Designing a nanobody against a PqqD family protein from Sphingomonadales

Target sequence: MKLEIESTVSHDDAVIFSDLDNNIVMMNVENGEYYDFDEIASYIWRKLDEPIIIKQLCADLCDAFTVDAATCQADTLEFLDDLLGRKLIVTH

Starting nanobody, numbered sequentially along the chain: QVQLVESGGGLVQAEGSLRLSCLVSGDTLGALILGWYRQAPGKQREFVARIILSSKIEYADSVRGRFTISKDNSKKTLYLQMGSLQPEDTAVYYCRLSFSNTYWGQGTQVTVSS

Predicted starting complex, target first:
């Protein structure tokens, strides 16, 4: 399934994670995969504590990291599609 | 599934140059963050350089002006061009996408002799 900028996403309930002073470390209990997020991926993960529209998430990222708006949307969608395929996030 | 393979390390004299490569197998290099990290013996792994959202490039203060990060989407390869190398740059260098679903790999050893 492919995400759109109007899609709403949040954490998958099956994910167990720890916030270690700017880095998220997690395990997806369904598939047993272990994940170690860098600073910016951890920022995105924290934004998903509550359901958020991807368009709004992109706006937050562009402001926070001072990046090009068009690139932000395309890359953010690609990143979130990867997380969805790994069952780390869900759509609403 | 995405896999990362670092290469290009070696022994080089101070003030020398070296280019590291990270081959990305699987999906494209259009990932949110592409980065290089390094770990010297007895020290914590530290950030070196990254490309954010295919546009913003950041460097650690210790390497700014000497190292250049780049990517080649056609070869699915991330590069780190290292110039003006000093003994303090000696470390194992690792590449990384926005996250890793396994332990860090073996990396590639860079040793700078005086």
């Amino acid at each position: 399934m492919k995400l759109e900028i109007e899609s709403t996403v949040s954490h998958d309930d099956a994910v167990i994670f720890s916030d270690l002073d700017n880095n998220i470390v997690m395990m997806n209990v369904e598939n047993g995969e272990y994940y170690d997020f860098d600073e910016i991926a951890s920022y995105i993960w924290r934004k998903l504590d509550e359901p958020i529209i991807i368009k709004q998430l992109c706006a937050d990222l562009c402001d926070a990291f001072t990046v090009d708006a068009a690139t932000c949307q395309a890359d953010t969608l690609e990143f979130l599609d990867d997380l969805l395929g790994r069952k780390l996030i869900v759509t609403h | 599934q995405v896999q990362l393979v670092e290469s290009g390390g070696g022994l080089v004299q101070a003030e020398g140059s070296l280019r590291l490569s990270c081959l990305v197998s699987g999906d494209t290099l259009g990932a949110l963050i592409l980065g290089w990290y390094r770990q010297a013996p007895g020290k914590q792994r530290e950030f070196v350089a990254r490309i954010i959202l295919s546009s913003k490039i950041e460097y650690a203060d210790s390497v700014r002006g000497r190292f250049t990060i780049s990517k080649d989407n056609s070869k699915k390869t991330l590069y780190l061009q290292m110039g003006s190398l000093q003994p303090e740059d000696t470390a194992v260098y690792y590449c990384r996408l926005s996250f890793s679903n396994t332990y860090w790999g073996q990396g590639t050893q860079v040793t700078v002799s005086s």

All structures and binding effects described here are computed predictions, not measurements.

1. What happens when the nanobody's CDR1 takes the swap L32G? Result: Predicted affinity decreases. Glycine removes a hydrophobic side chain and loosens the backbone, but neither design docks convincingly, so no contact explains the drop. The start remains the running best.

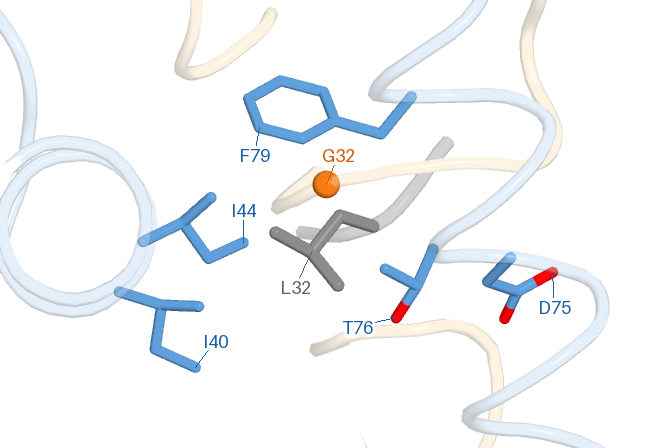
L32G beside target Ile40, Ile44 and Phe79, with the old side chain gray, the new one orange and target residues blue. Throughout, dashed lines are the polar contacts of just the one model drawn; some don't hold up in repeat predictions, and the text doesn't count them.

2. How does L53N/S55K, in CDR2, compare with the start? Result: The mutant's predicted affinity decreases, and it is dropped. It trades a leucine for a polar amide and adds a positive charge, but without a reliable pose neither swap can be blamed.

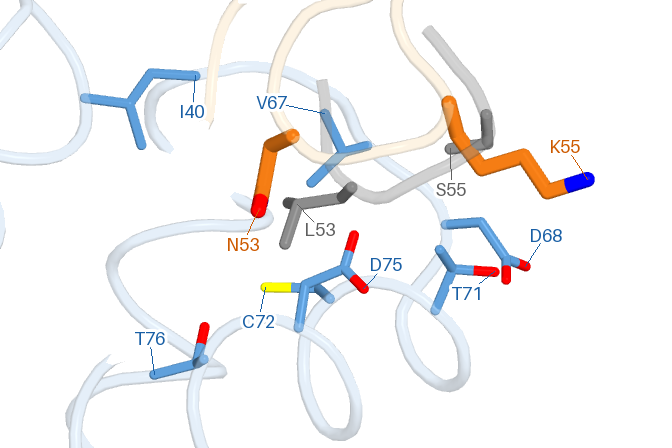
L53N/S55K with target Ile40, Val67, Asp68 and Thr71.

3. What does S54N do in the same loop? Result: It decreases predicted affinity. Asparagine offers hydrogen bonds from a larger side chain than serine, but the placement is still too uncertain to interpret. The start stays.

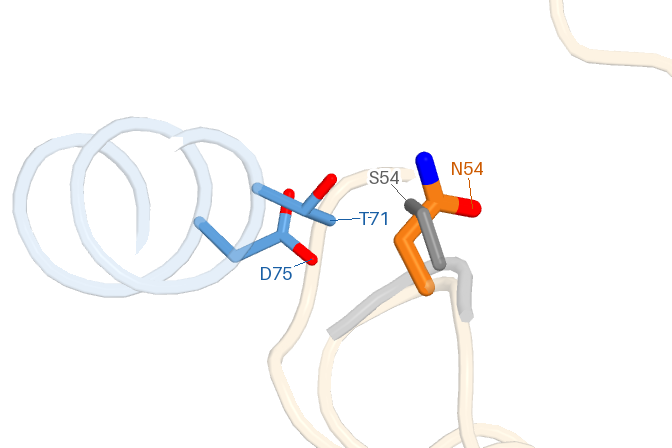
S54N with target Thr71 and Asp75.

4. What follows from L32Y/I52L, spanning CDR1 and CDR2? Result: Predicted affinity decreases relative to the start, which is retained. One swap adds an aromatic ring and the other moves a side-chain branch. No trustworthy pose emerges to show why the pair falls short.

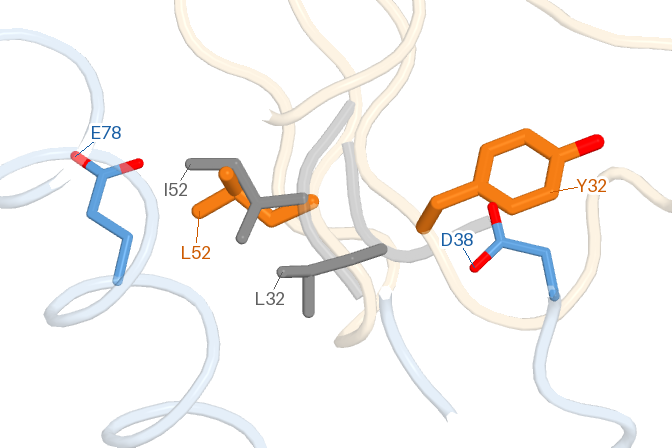
L32Y/I52L near target Asp38 and Glu78, with the old binder laid onto the new pose.

5. What does F99Y/T102I do in CDR3? Result: Predicted affinity increases greatly, and this mutant becomes the running best. A confident pose appears. The nanobody's Tyr99 rests against the target's helical residues Phe79 and Asp82 and hydrogen-bonds to the Glu78 backbone, while its Ile102 lies against target Asp38, in a loop. Tyrosine plausibly suits this mixed surface by pairing a ring with a hydroxyl, though the two swaps' contributions cannot be separated.

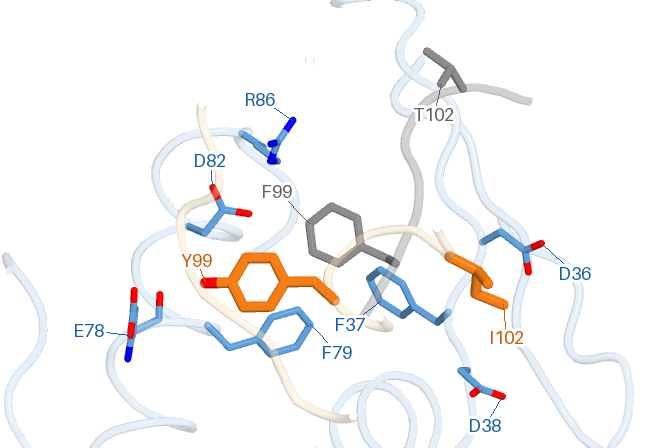
F99Y/T102I with target Asp38, Glu78, Phe79 and Asp82.

6. How does the running best respond to L29Y/S55N, in CDR1 and CDR2? Result: Predicted affinity decreases sharply, so both swaps are discarded. Before them, the nanobody's Leu29 only grazes target Glu78 and Asp82, while its Ser55 sits against target Asp68 and hydrogen-bonds to that residue's backbone. Afterwards the pose is unreliable. Either larger side chain could be responsible.

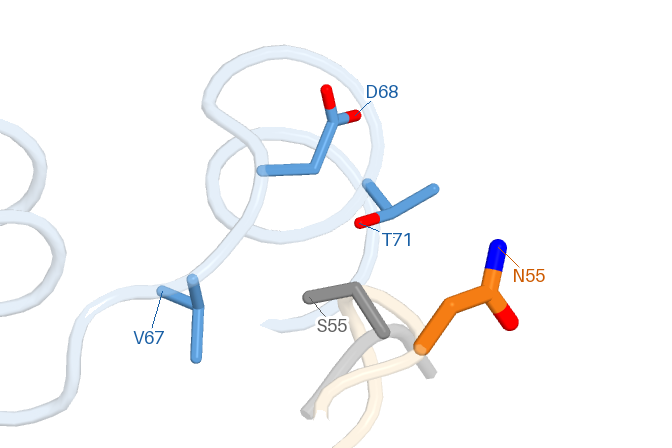
S55N near target Val67, Asp68 and Thr71, with the mutant laid onto the earlier design's pose.

7. And what of S55V alone? Result: There is a large decrease in predicted affinity, and serine stays. Valine is branched and has no hydroxyl to offer the backbone of target Asp68, and the model no longer settles on a pose. Together with the asparagine mutant, this suggests that the target's loop prefers a partner both small and polar.

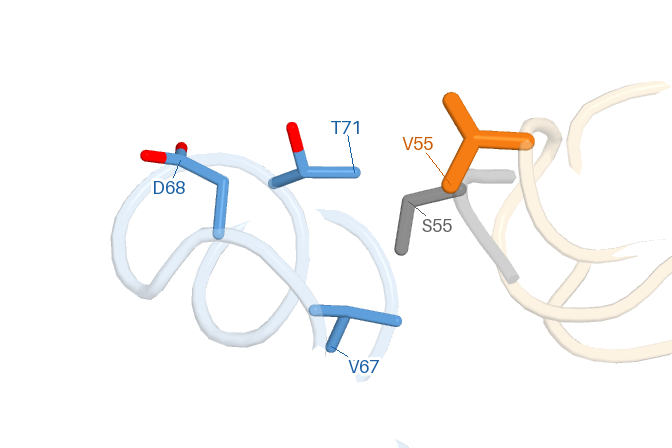
S55V with target Val67, Asp68 and Thr71.

8. What comes of S100L, in CDR3? Result: Predicted affinity increases, giving a new running best. The nanobody's Ser100 only brushes the target, around Tyr35 to Phe37 and Phe79, Asp82 and Arg86. Leu100 packs against Arg86 and makes a backbone-to-backbone hydrogen bond with Asp36, on a target strand. Elsewhere, the nanobody's Leu53 reaches target Leu61 and its Tyr99 gains a hydrogen bond to target Asp82. The larger nonpolar side chain may seat the loop more snugly between strand and helix.

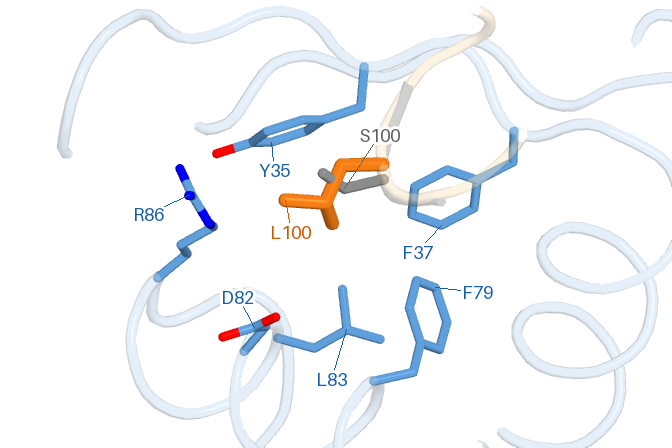
S100L with target Tyr35, Phe37, Phe79 and Arg86.

9. What is the effect of I33V, in CDR1? Result: Predicted affinity is essentially unchanged, and the running best keeps isoleucine. Both side chains touch target Ile40, so the extra carbon seems dispensable. Other shifts may cancel: the nanobody's Leu32 and Ser55 gain contact with target Ile44 and Val67, respectively, while its Leu53 and Ser54 lose contacts with target Thr71.

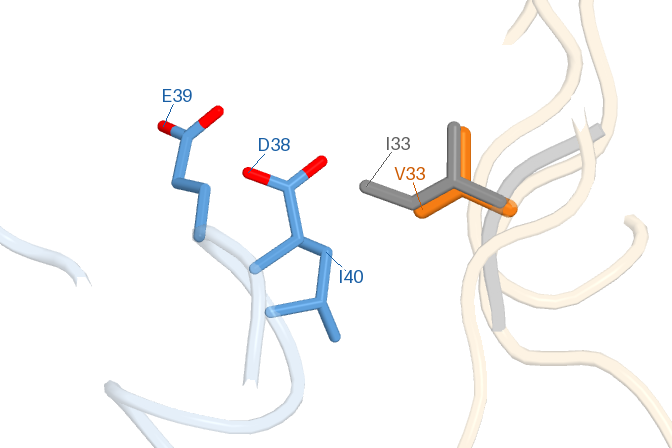
I33V with target Asp38, Glu39 and Ile40.

10. How does R96P, at the base of CDR3, fare? Result: Predicted affinity decreases steeply, and the swap is rejected. The nanobody's Arg96 forms a salt bridge with target Asp38, whereas proline makes no lasting contact. CDR1 picks up some packing, but contacts with target Leu61, Asp68 and the Glu78 backbone are lost. The missing charge is a likely cause, although proline may also distort the backbone.

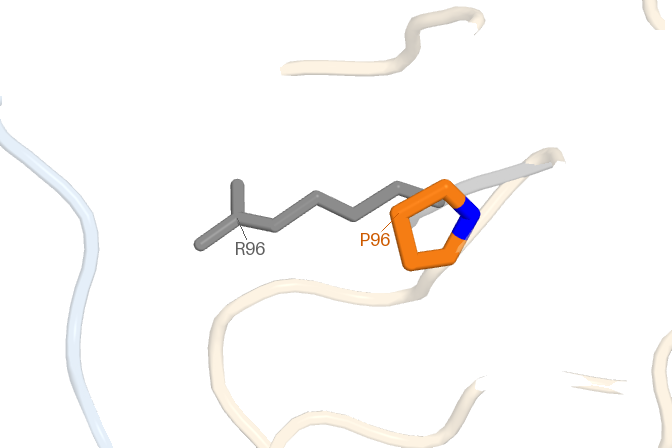
R96P, with the old binder laid onto the new pose and no target residue close enough to draw.

11. Where does L29N/L53Y, in CDR1 and CDR2, leave the design? Result: A large decrease in predicted affinity rules it out. The nanobody's Asn29 packs against target Glu78, which leucine hardly reaches. Its Tyr53 keeps leucine's contacts with target Ile40, Val67 and the Thr71 backbone-bonding interaction, loses Leu61, and adds Cys72, Asp75 and a hydrogen bond to Thr76. However, nanobody Ser54 and Ser55 lose their packing, and Tyr99 its bond to the target's Glu78 backbone. The ring may displace its neighbours, though Asn29 could contribute. New contacts at one position need not improve the whole interface.

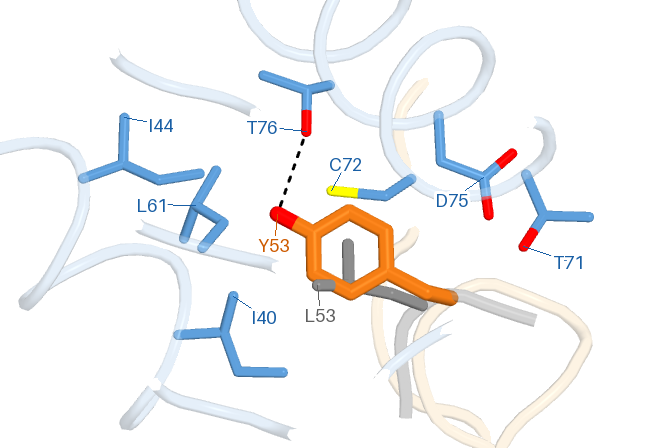
L53Y with target Ile40, Leu61, Thr71 and Thr76.

12. What happens to CDR3 with S98T/N101K? Result: Predicted affinity decreases heavily, and neither swap is kept. In the running best, the nanobody's Ser98 hydrogen-bonds to target Asp38, and its Asn101 lies against target Tyr35 while bonding to the Asp36 backbone. The mutant has no dependable pose. An added methyl or a long lysine might upset these short-range bonds, even with acidic target residues nearby.

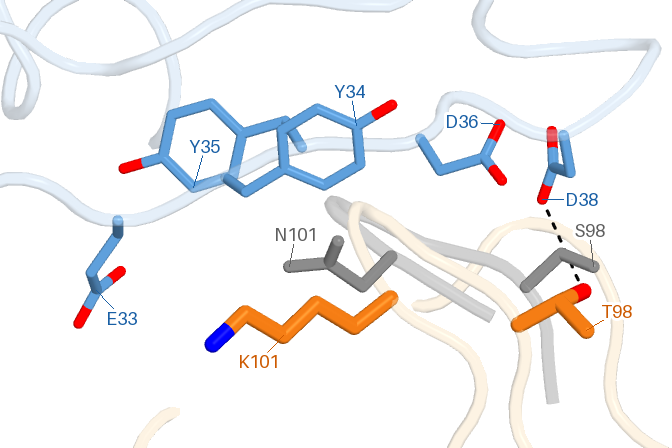
S98T/N101K with target Tyr35, Asp36 and Asp38.

13. How about I52D/L100M, in CDR2 and CDR3? Result: The pair greatly decreases predicted affinity and is set aside. The nanobody's Ile52 had packed against target Ile40, and its Leu100 against target Arg86, but the pose now becomes uncertain. Placing a charge beside a hydrophobic residue on an acidic target seems costly, although the more flexible methionine cannot be cleared.

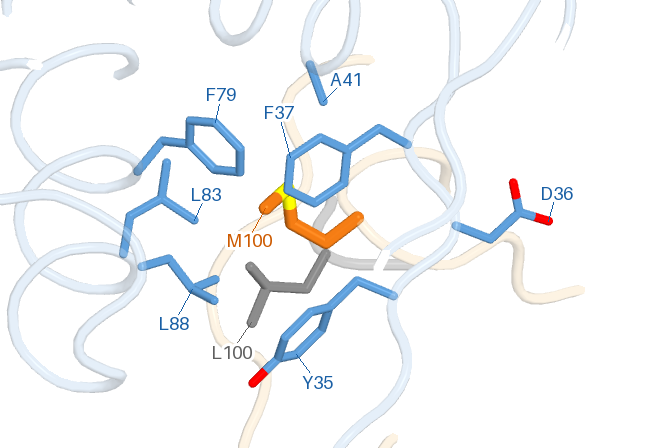
L100M near target Tyr35, Phe37 and Phe79, with the mutant laid onto the earlier design's pose.

14. What does I102H change in CDR3? Result: Predicted affinity decreases by a wide margin, so isoleucine stays. Histidine keeps the contact with target Asp38 and adds packing on Asp36 and a hydrogen bond to its backbone. Despite further packing elsewhere, the nanobody loses the Arg96 salt bridge to target Asp38 and the Tyr99 bond to the target's Glu78 backbone. Those interactions appear to be worth more than the new ones.

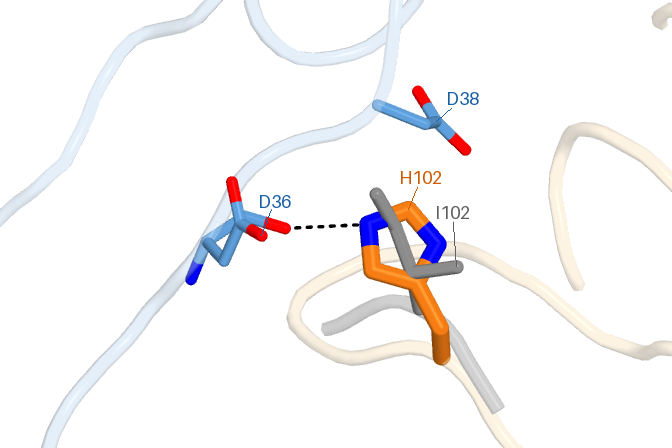
I102H with target Asp36 and Asp38.

15. What is the outcome of L53D/S54A, in CDR2? Result: Predicted affinity decreases drastically, leaving the running best in place. There, the nanobody's Leu53 nestles against target Ile40, Leu61 and Val67, and its Ser54 hydrogen-bonds to target Asp75 through both backbone and side chain. The mutant cannot be placed reliably. Aspartate is poorly suited to a hydrophobic patch and alanine lacks the hydroxyl, so either could explain the drop.

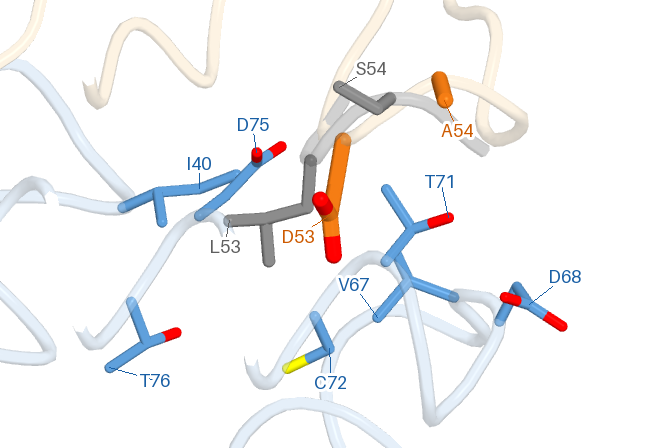
L53D/S54A with target Ile40, Val67, Thr71 and Asp75.

16. How does R96N, in CDR3, compare with the running best? Result: Predicted affinity decreases substantially, and arginine is retained. Short, neutral asparagine loses the salt bridge to target Asp38 and finds no stable partner, although the nanobody's Leu100 gains contact with target Phe79. Since asparagine lacks proline's backbone constraint, the two mutants together point to the lost salt bridge.

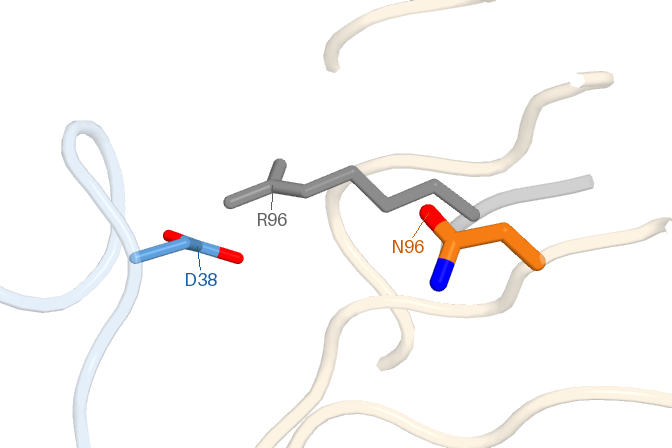
R96N with target Asp38.

17. What does I52V do in CDR2? Result: Predicted affinity holds about steady, and the swap is not carried forward. Valine packs against target Ile40 just as isoleucine does, suggesting that a slightly smaller hydrophobic side chain suffices.

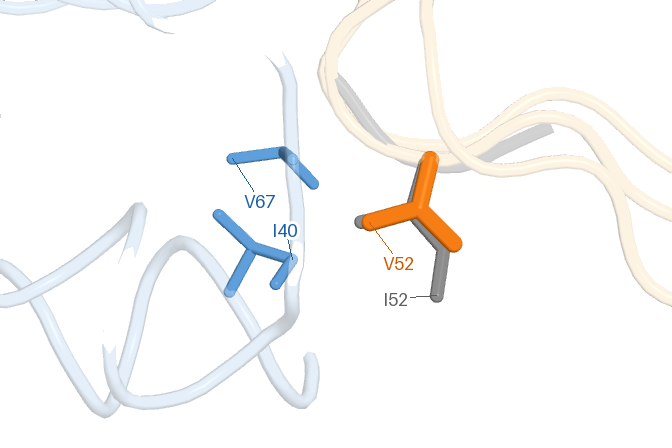
I52V with target Ile40 and Val67.

The best design overall carries F99Y/S100L/T102I. It has a confidently modelled interface and a predicted affinity far above that of the start.

Final sequence: QVQLVESGGGLVQAEGSLRLSCLVSGDTLGALILGWYRQAPGKQREFVARIILSSKIEYADSVRGRFTISKDNSKKTLYLQMGSLQPEDTAVYYCRLSYLNIYWGQGTQVTVSS

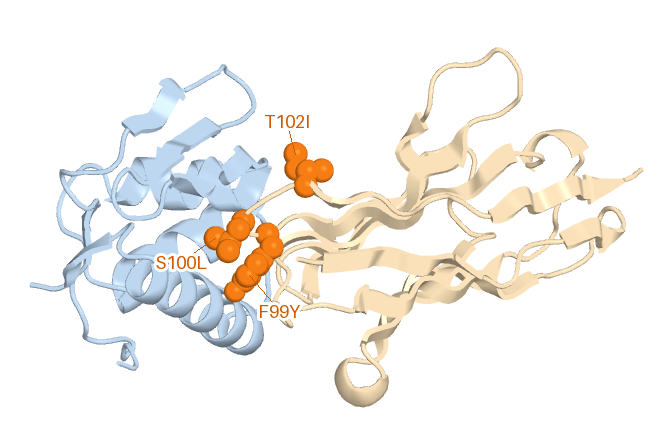
The final complex, with the target pale blue, the nanobody pale orange and side chains that differ from the start as orange spheres.

What does this target want from a binder? In CDR3, the predictions favor a long, positive side chain at 96, the arginine that pairs with target Asp38. They favor tyrosine at 99 against target Glu78, Phe79 and Asp82, leucine at 100 against target Arg86, and isoleucine at 102, with the caveat that Tyr99 and Ile102 arrive together. Compact polar residues, the nanobody's Ser98 and Asn101, supply hydrogen bonds to target Asp38 and the Asp36 backbone.

In CDR1 and CDR2, the predictions favor aliphatic side chains at 32, 33, 52 and 53 around target Ile40, with valine tolerated at 33 or 52. Serines at 54 and 55 bond to target Asp75 and the Asp68 backbone. The nanobody's Arg50 also forms a salt bridge with target Glu39, though no mutant tests it.

The predictions argue against removing the charge at 96, replacing Ser55 with valine, or putting histidine at 102. Less certainly, because the swaps come in pairs, they disfavor acidic residues at 52 or 53 and a bulky ring at 53. Added contacts are a poor trade when they cost the existing salt bridge or hydrogen bonds.